Mutants of an antibody Fv designed against a Myxococcia response regulatory domain

The starting design was an antibody Fv that sat against the helices and adjoining loops of a response regulatory domain-containing protein from Myxococcia. All structures and binding effects described here were computed, not measured.

Target sequence: MLNCVLAVDDDLDILMAFKDVLELEGHRVLLARGGREALELLGQGERPDVILLDLMMPDGNGWEFRDRQLADASLASIPVVVISGQGVSAREVIALGVDDYLKKPVDVERLLGAVSRFASAREEDVPHA

Starting design: VH: QITLKESGPTLVKPTQTLTLTCSFSGFSMNTMGTVIGWIRQPPGKALEWLALINFKGQTAHTTSLKTRLTISKDTSKNQVVLTMTNMDPVDTATYYCARIKLTYSPRITWDSIWGQGTTVTVSS VL: ELVLTQPPSVSAAPGQKVTISCSGSSSKLEDLGVSWYQQLPGTAPKLLIYDNSNRPSGIPDRFSGSKSGTSATLGITGLQTGDEADYYCGTFDNDVNEGVFGGGTELTVL

Computed backbone of the complex, before any changes:
């Protein structure tokens, strides 16, 4: 299944690595180097199927993005996978209300698995009622 | 300031359903990073985690009691409710609610604040 | 199932140092954050340490925590009679979404 993925991280090398891996699997990838750029893309009408978010971007940038996303009813339902250099913690997963949590450096199989969970059925496969 | 207080019956009979309310003030449950949990402590025994609910309404329960526990929130009343079915004398304990709060500044930190607890006796 | 094991009791004189251990039954504890709680007689537990070694605001630095392998340790220096309490270690097992507490350790200050 194919998704539109928005990757948000201040590290361009990480963003390009995500793009390369996800595009090889046929996903469409949008990149943002910060929370404000991500909000601008969403404000332009982009609606990804899943957001990969580095919560630990400098100056609380990822935390601010998540806070604004949750406050906007049109954006709040978009699934978020948090990417962190720290270990996975149940406190972080549950308290942040995120859909999945991946530790850096990100295992490719874990990344692809997390993204594929939010895959949309292709329109040409719509069943007849 | 931040407070949590447990309320409910102090005596229930075996097989009855226990309903406990955690009433809190000084914070919003709907803020990212906020979790309310329930913990119990039988007399003279260790703490036992029961359940939690986060700001989005997502829940988790201890596996051994999962079929007996329900946790819900009423954000308009600043309350979280725990329901436990089919009470048994071994469920006699002090029941606590606690808030866990994660914040960023400039790294993730967290804190927990507990209510004073309510003692529930299950006796025929 | 992850089980945390603590000694049932420890004791030391005022002004001395004591340590309380918390041993995990599984290697998964190596990747989990350990927290420590103080429960004074007749009161609710209070958080002392989170993520193995961090103190919340208001906790004095004579309380310390560490973790090595599957064992975590709470250290208390400069013991005071007001430190007489039960101490619990705890963690949250992400794989099964369950909280876990140790059996508790009763600290006596002689």
């Amino acid at each position: 299944m194919l998704n539109c993925v928005l990757a948000v991280d201040d590290d361009l090398d990480i963003l390009m690595a995500f793009k390369d891996v996800l595009e090889l699997e046929g996903h469409r990838v949008l990149l943002a180097r910060g929370g404000r750029e991500a909000l601008e893309l969403l404000g332009q009408g982009e609606r990804p199927d899943v957001i990969l978010l580095d919560l630990m971007m400098p100056d609380g940038n990822g935390w601010e993005f998540r806070d604004r996303q949750l406050a906007d009813a049109s954006l709040a339902s978009i699934p978020v996978v948090v990417i962190s250099g720290q270990g996975v913690s149940a406190r972080e997963v549950i308290a942040l209300g995120v859909d999945d949590y991946l530790k850096k450096p990100v295992d490719v199989e874990r990344l692809l698995g997390a993204v594929s969970r939010f895959a949309s059925a292709r329109e040409e496969d719509v069943p007849h009622a | 300031q931040i407070t949590l207080k447990e309320s409910g019956p102090t005596l229930v009979k075996p097989t009855q359903t226990l309903t406990l309310t955690c009433s809190f003030s000084g914070f919003s449950m709907n803020t990212m990073g906020t979790v309310i949990g329930w913990i119990r402590q039988p007399p003279g025994k260790a703490l036992e985690w029961l359940a939690l609910i986060n700001f989005k309404g997502q829940t988790a329960h201890t596996t051994s009691l999962k079929t007996r526990l329900t946790i819900s929130k009423d954000t308009s009343k600043n309350q979280v409710v725990l329901t436990m079915t089919n009470m048994d004398p071994v469920d006699t304990a002090t029941y606590y609610c606690a808030r866990i709060k994660l914040t960023y500044s400039p790294r993730i930190t967290w804190d927990s604040i507990w209510g004073q607890g309510t003692t529930v006796t299950v006796s025929s | 199932e992850l089980v945390l094991t603590q000694p049932p009791s420890v004791s030391a004189a005022p002004g001395q140092k004591v340590t309380i251990s918390c041993s995990g039954s599984s290697s998964k504890l190596e990747d989990l954050g350990v927290s420590w709680y103080q429960q004074l007689p007749g009161t609710a537990p209070k958080l002392l340490i989170y993520d193995n070694s961090n103190r919340p605001s208001g906790i004095p630095d004579r309380f310390s925590g560490s973790k090595s392998g599957t064992s975590a340790t709470l250290g208390i220096t400069g013991l005071q009679t007001g430190d007489e309490a039960d101490y619990y270690c705890g963690t949250f097992d992400n794989d099964v979404n369950e909280g876990v507490f140790g059996g508790g350790t009763e600290l006596t200050v002689l």

Numbering is sequential along each chain; binder residues carry VH or VL, and all others belong to the target. The VH loops surrounded the A90–L96 helix and reached W63, R66 and L70, while VL CDR3 touched V88, A90 and I94.

The first mutant combined VH G33L with VL F92I. The glycine had made a backbone-to-backbone hydrogen bond with A95, and the phenylalanine had rested on A90 and I94. Predicted affinity was far lower than at the start, and no reliable binding mode emerged. Leucine may have crowded the close backbone approach, while isoleucine may have covered less of the helix.

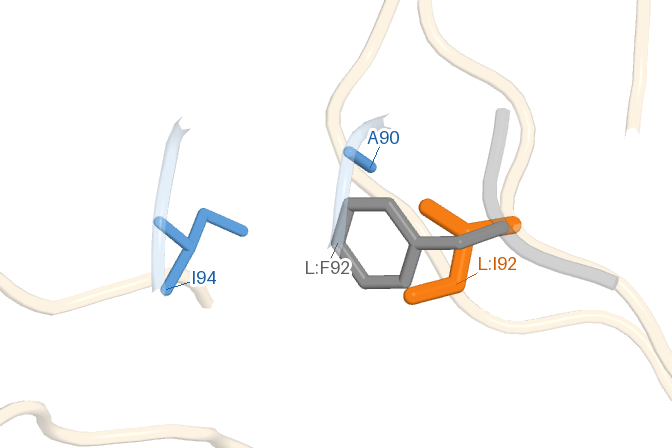
VL F92I near A90 and I94, overlaid on the earlier pose, with the old side chain gray, the new one orange and target residues blue. The close-ups each come from a single predicted structure, whose polar contacts are dashed; some don't hold up in repeat predictions, and the text doesn't count them.

VH L102N, paired with VL N97V, replaced a leucine lying against W63, R91, E92 and A95; VL N97 had only grazed I94. This mutant was predicted to bind far worse than the start and could not be placed with confidence. A short polar amide probably suited the leucine's partly hydrophobic site poorly.

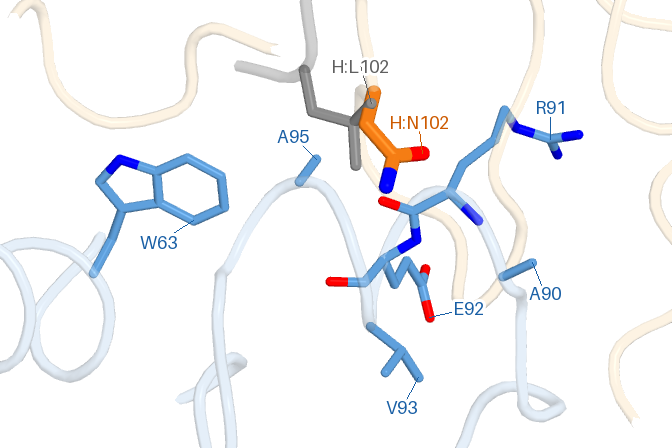
VH L102N overlaid on the earlier pose, near W63, R91, E92 and A95.

Next came VH W110L, where tryptophan had leaned on R91, and VL G33E, where glycine had no lasting contact. Predicted affinity was higher than at the start, and both mutations were carried forward. Leucine still touched R91, glutamate reached S89, and VH Q58 gained contact with G97 and a hydrogen bond to the V98 backbone. Less bulk beside R91 may have let the Fv settle, though the added S89 contact could also have helped.

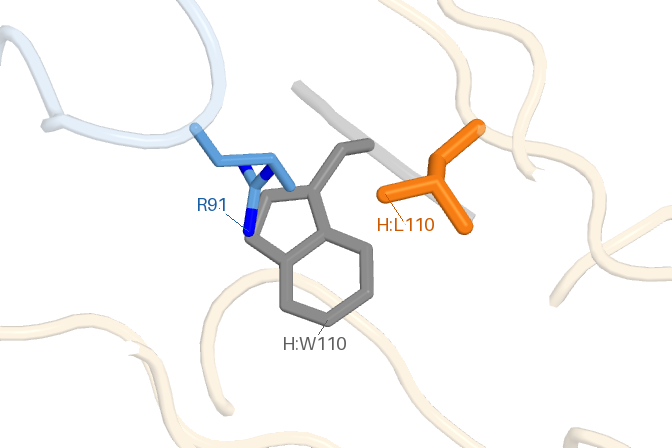
VH W110L beside R91.

VH G33N and VH V35Y altered two neighbors of A95, one hydrogen-bonded to it and the other packed against it. The pair was predicted to bind far worse than the best design so far. No dependable pose was found, perhaps because the larger side chains lacked room against the helix.

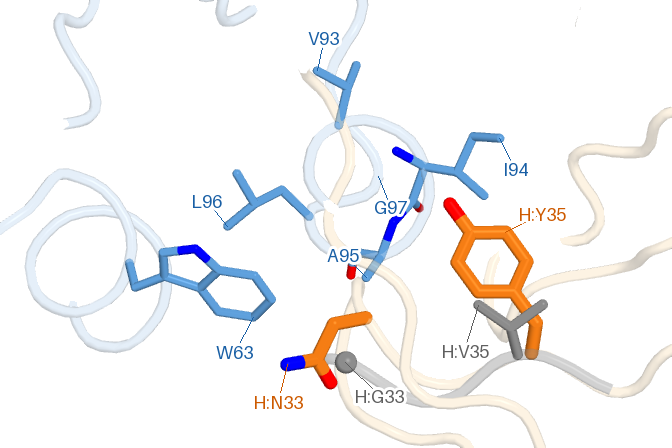
VH G33N and VH V35Y overlaid on the earlier pose, near W63, I94 and A95.

VH I108L changed a residue touching W63 and E92, and VL E33A shortened one touching S89. Predicted affinity was lower. Leucine kept only E92, alanine merely brushed R91, and the VH Q58 contacts disappeared, suggesting that either mutation could have loosened the fit.

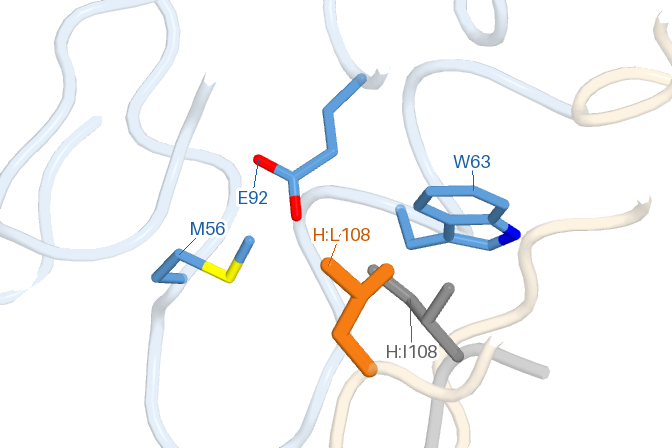
VH I108L with M56, W63 and E92.

VH L102M and VL E33D replaced the leucine against W63, R91, E92 and A95 and the glutamate on S89. The mutant was predicted to bind better and became the best design so far. Methionine lost W63 and aspartate scarcely reached S89, but VL S35 gained a hydrogen bond to R91 and VH Y104 met E64. Flexible, nonpolar methionine may have let its neighbors adjust; the mutated residues' own contacts did not explain the gain.

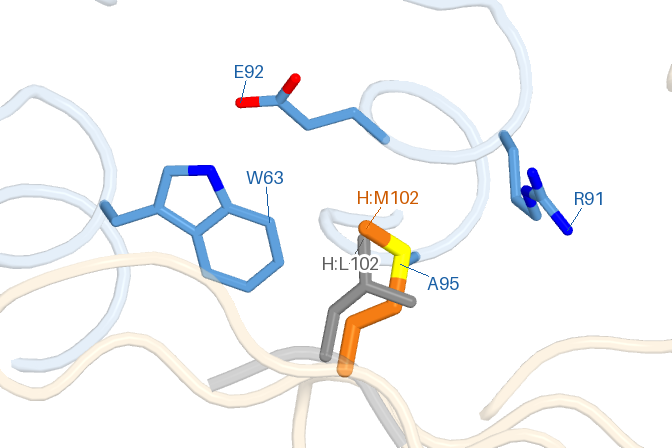
VH L102M among W63, R91, E92 and A95.

VH N54I and VL N94Y exchanged asparagines that had hydrogen-bonded to the backbones of I94 and A90, respectively. Predicted affinity was far lower, and the pose was uncertain. Isoleucine's side chain cannot make such a bond, and tyrosine may have been too bulky beside A90.

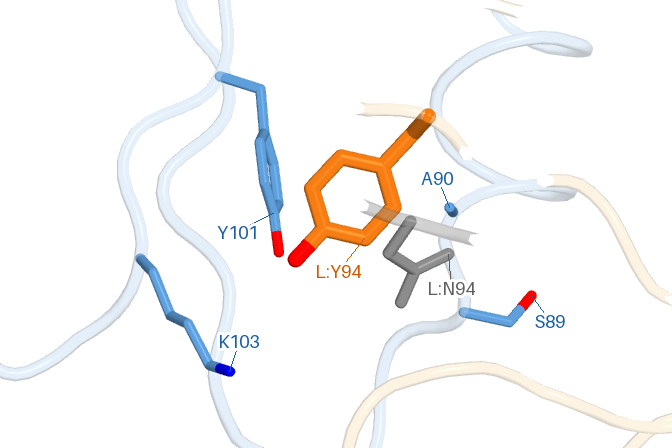
VL N94Y with S89, A90, Y101 and K103.

VH I100D, at a position without stable contact, accompanied VL N94L, which replaced the asparagine bonded to A90. Predicted to bind better, this mutant became the best design so far. Aspartate formed a salt bridge with R91, while leucine nestled against A90, V93, I94 and Y101, its backbone hydrogen-bonding to Y101. Charge pairing and wider hydrophobic contact plausibly both contributed.

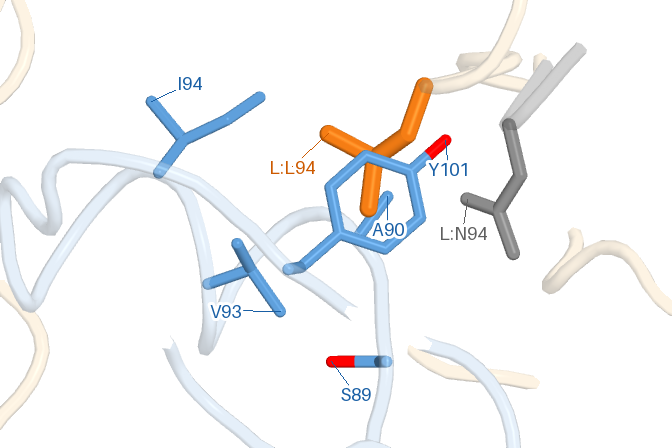
VL N94L with A90, V93, I94 and Y101.

VH F55A replaced a ring lying on L70, L96 and G97, and VH K56N a lysine touching G97 near the like-charged R66. The result was a far lower predicted affinity. Asparagine bonded to the G97 backbone, but alanine made no lasting contact and several VL contacts lapsed. Losing the ring probably outweighed any relief of repulsion.

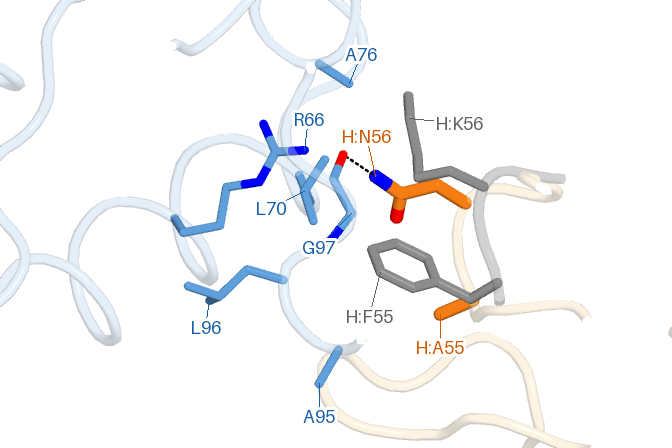
VH F55A and VH K56N near R66, L70, L96 and G97.

VH I36L and VH S112T affected residues with no persistent target contact. Predicted affinity was essentially unchanged, and neither was kept. Both new side chains also stayed off the target, consistent with the neutral result.

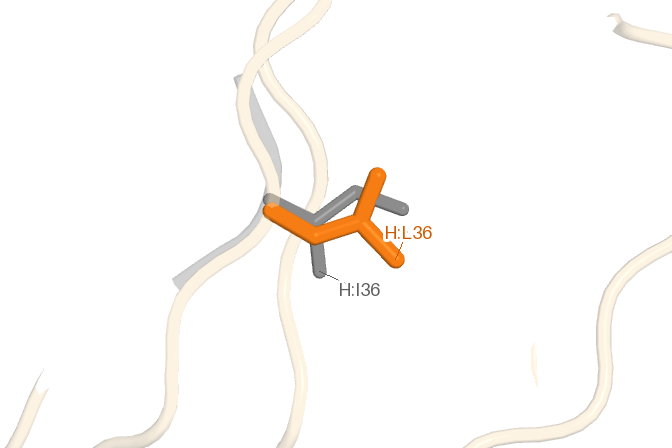
VH I36L, with no target residue close enough to draw.

VH G33K and VH F55Y changed the glycine bonded to A95 and the ring on L70, L96 and G97. This mutant was predicted to bind far worse. Lysine retained the backbone bond and added a salt bridge with D67, and tyrosine bonded to the L96 backbone. However, the ring left L70 and G97, and VH M32 and VH M102 left W63, so the polar gains apparently could not repay the lost packing.

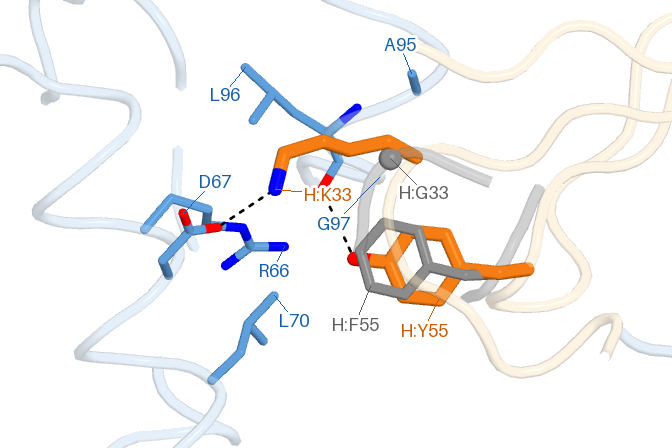
VH G33K and VH F55Y near D67, L70, A95 and L96.

VH G33I replaced the same glycine, alongside VH L110E at the leucine on R91. Predicted affinity was far lower, with no trustworthy pose. Branched isoleucine may have obstructed the approach to A95, although glutamate's effect could not be separated.

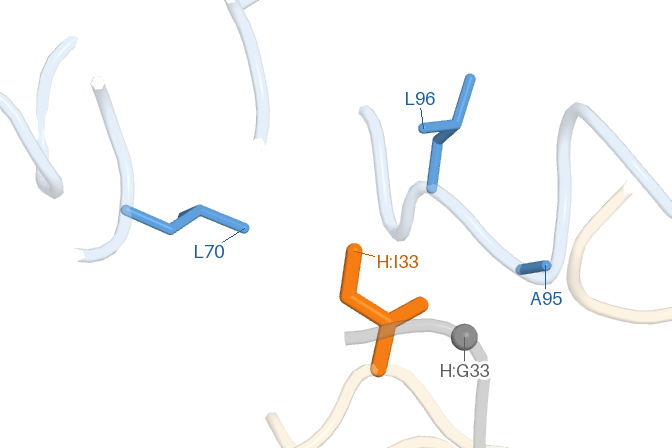
VH G33I overlaid on the earlier pose, near L70, A95 and L96.

VH Y104K and VL Y50I replaced two tyrosines: the first had touched W63 and bonded to the D59 and G60 backbones, and the second had rested on R91. The mutant was predicted to bind worse. Lysine retained only W63 and isoleucine lost R91, suggesting that neither reproduced the reach and shape of tyrosine.

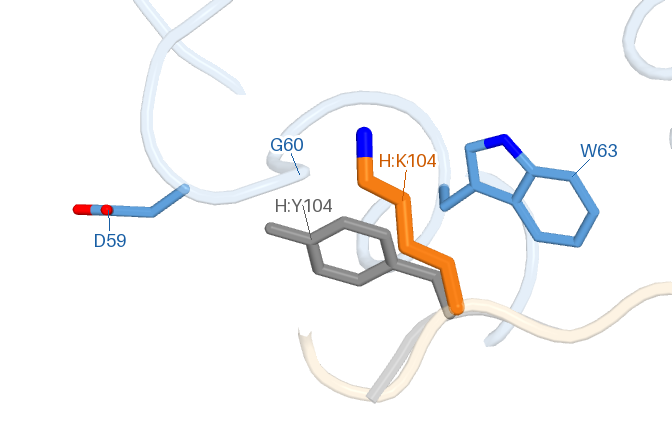
VH Y104K with D59, G60 and W63.

VH V35K and VL Y50D introduced charges where valine had touched I94 and tyrosine had touched R91. Predicted affinity was far lower, and the complex could not be modelled reliably. Burying lysine beside I94 was probably costly, as losing the ring may also have been.

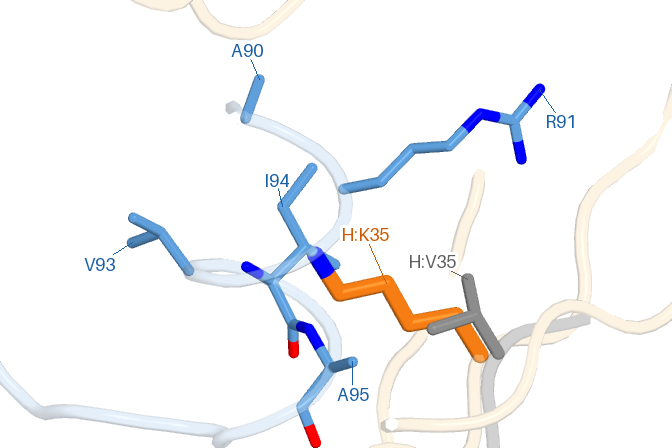
VH V35K overlaid on the earlier pose, near R91, I94 and A95.

VH V35I enlarged the valine on I94, and VH T103Q changed a residue without regular contact. The mutant was predicted to bind about as well as the best design so far and was not kept. Isoleucine added A95, glutamine skimmed W63, and VL Y50 lost R91, so small gains and losses may have cancelled.

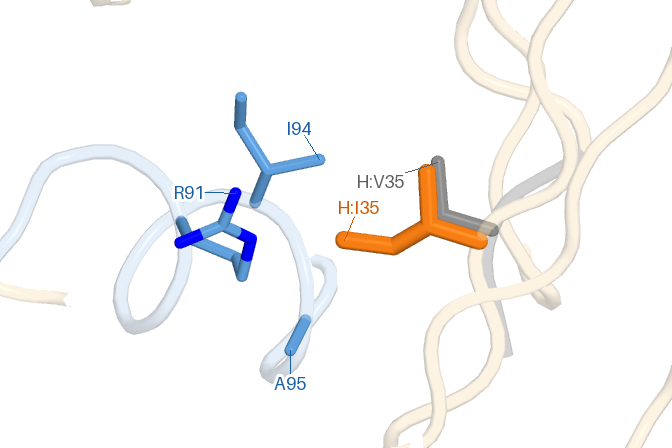
VH V35I with R91, I94 and A95.

The best design overall carried VH I100D, VH L102M, VH W110L, VL G33D and VL N94L. It was predicted to bind far better than the start, with a confidently modelled interface.

Final design: VH: QITLKESGPTLVKPTQTLTLTCSFSGFSMNTMGTVIGWIRQPPGKALEWLALINFKGQTAHTTSLKTRLTISKDTSKNQVVLTMTNMDPVDTATYYCARDKMTYSPRITLDSIWGQGTTVTVSS VL: ELVLTQPPSVSAAPGQKVTISCSGSSSKLEDLDVSWYQQLPGTAPKLLIYDNSNRPSGIPDRFSGSKSGTSATLGITGLQTGDEADYYCGTFDLDVNEGVFGGGTELTVL

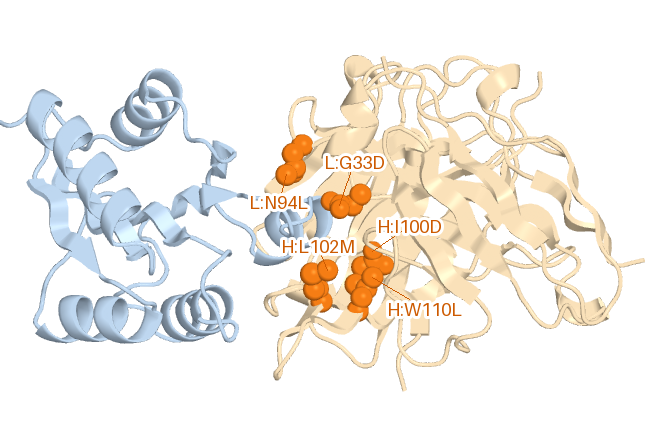
The final complex, with the target pale blue, the binder pale orange and side chains that differ from the start as orange spheres.

Because mutations came in pairs, preferences at single positions remain inferences. The predictions favored nonpolar side chains along the A90–L96 helix: leucine at VL 94 and VH 110, methionine at VH 102, phenylalanine at VL 92, and valine or isoleucine at VH 35. They also favored an acid at VH 100 facing R91, phenylalanine at VH 55 on L70 and L96, and hydrogen bonds to the target backbone from VH G33, VH N54 and VH Y104. They disfavored mutants that added a side chain at VH 33, put a charge or ring at VH 35, made VH 102 short and polar, or traded hydrophobic packing for polar contacts.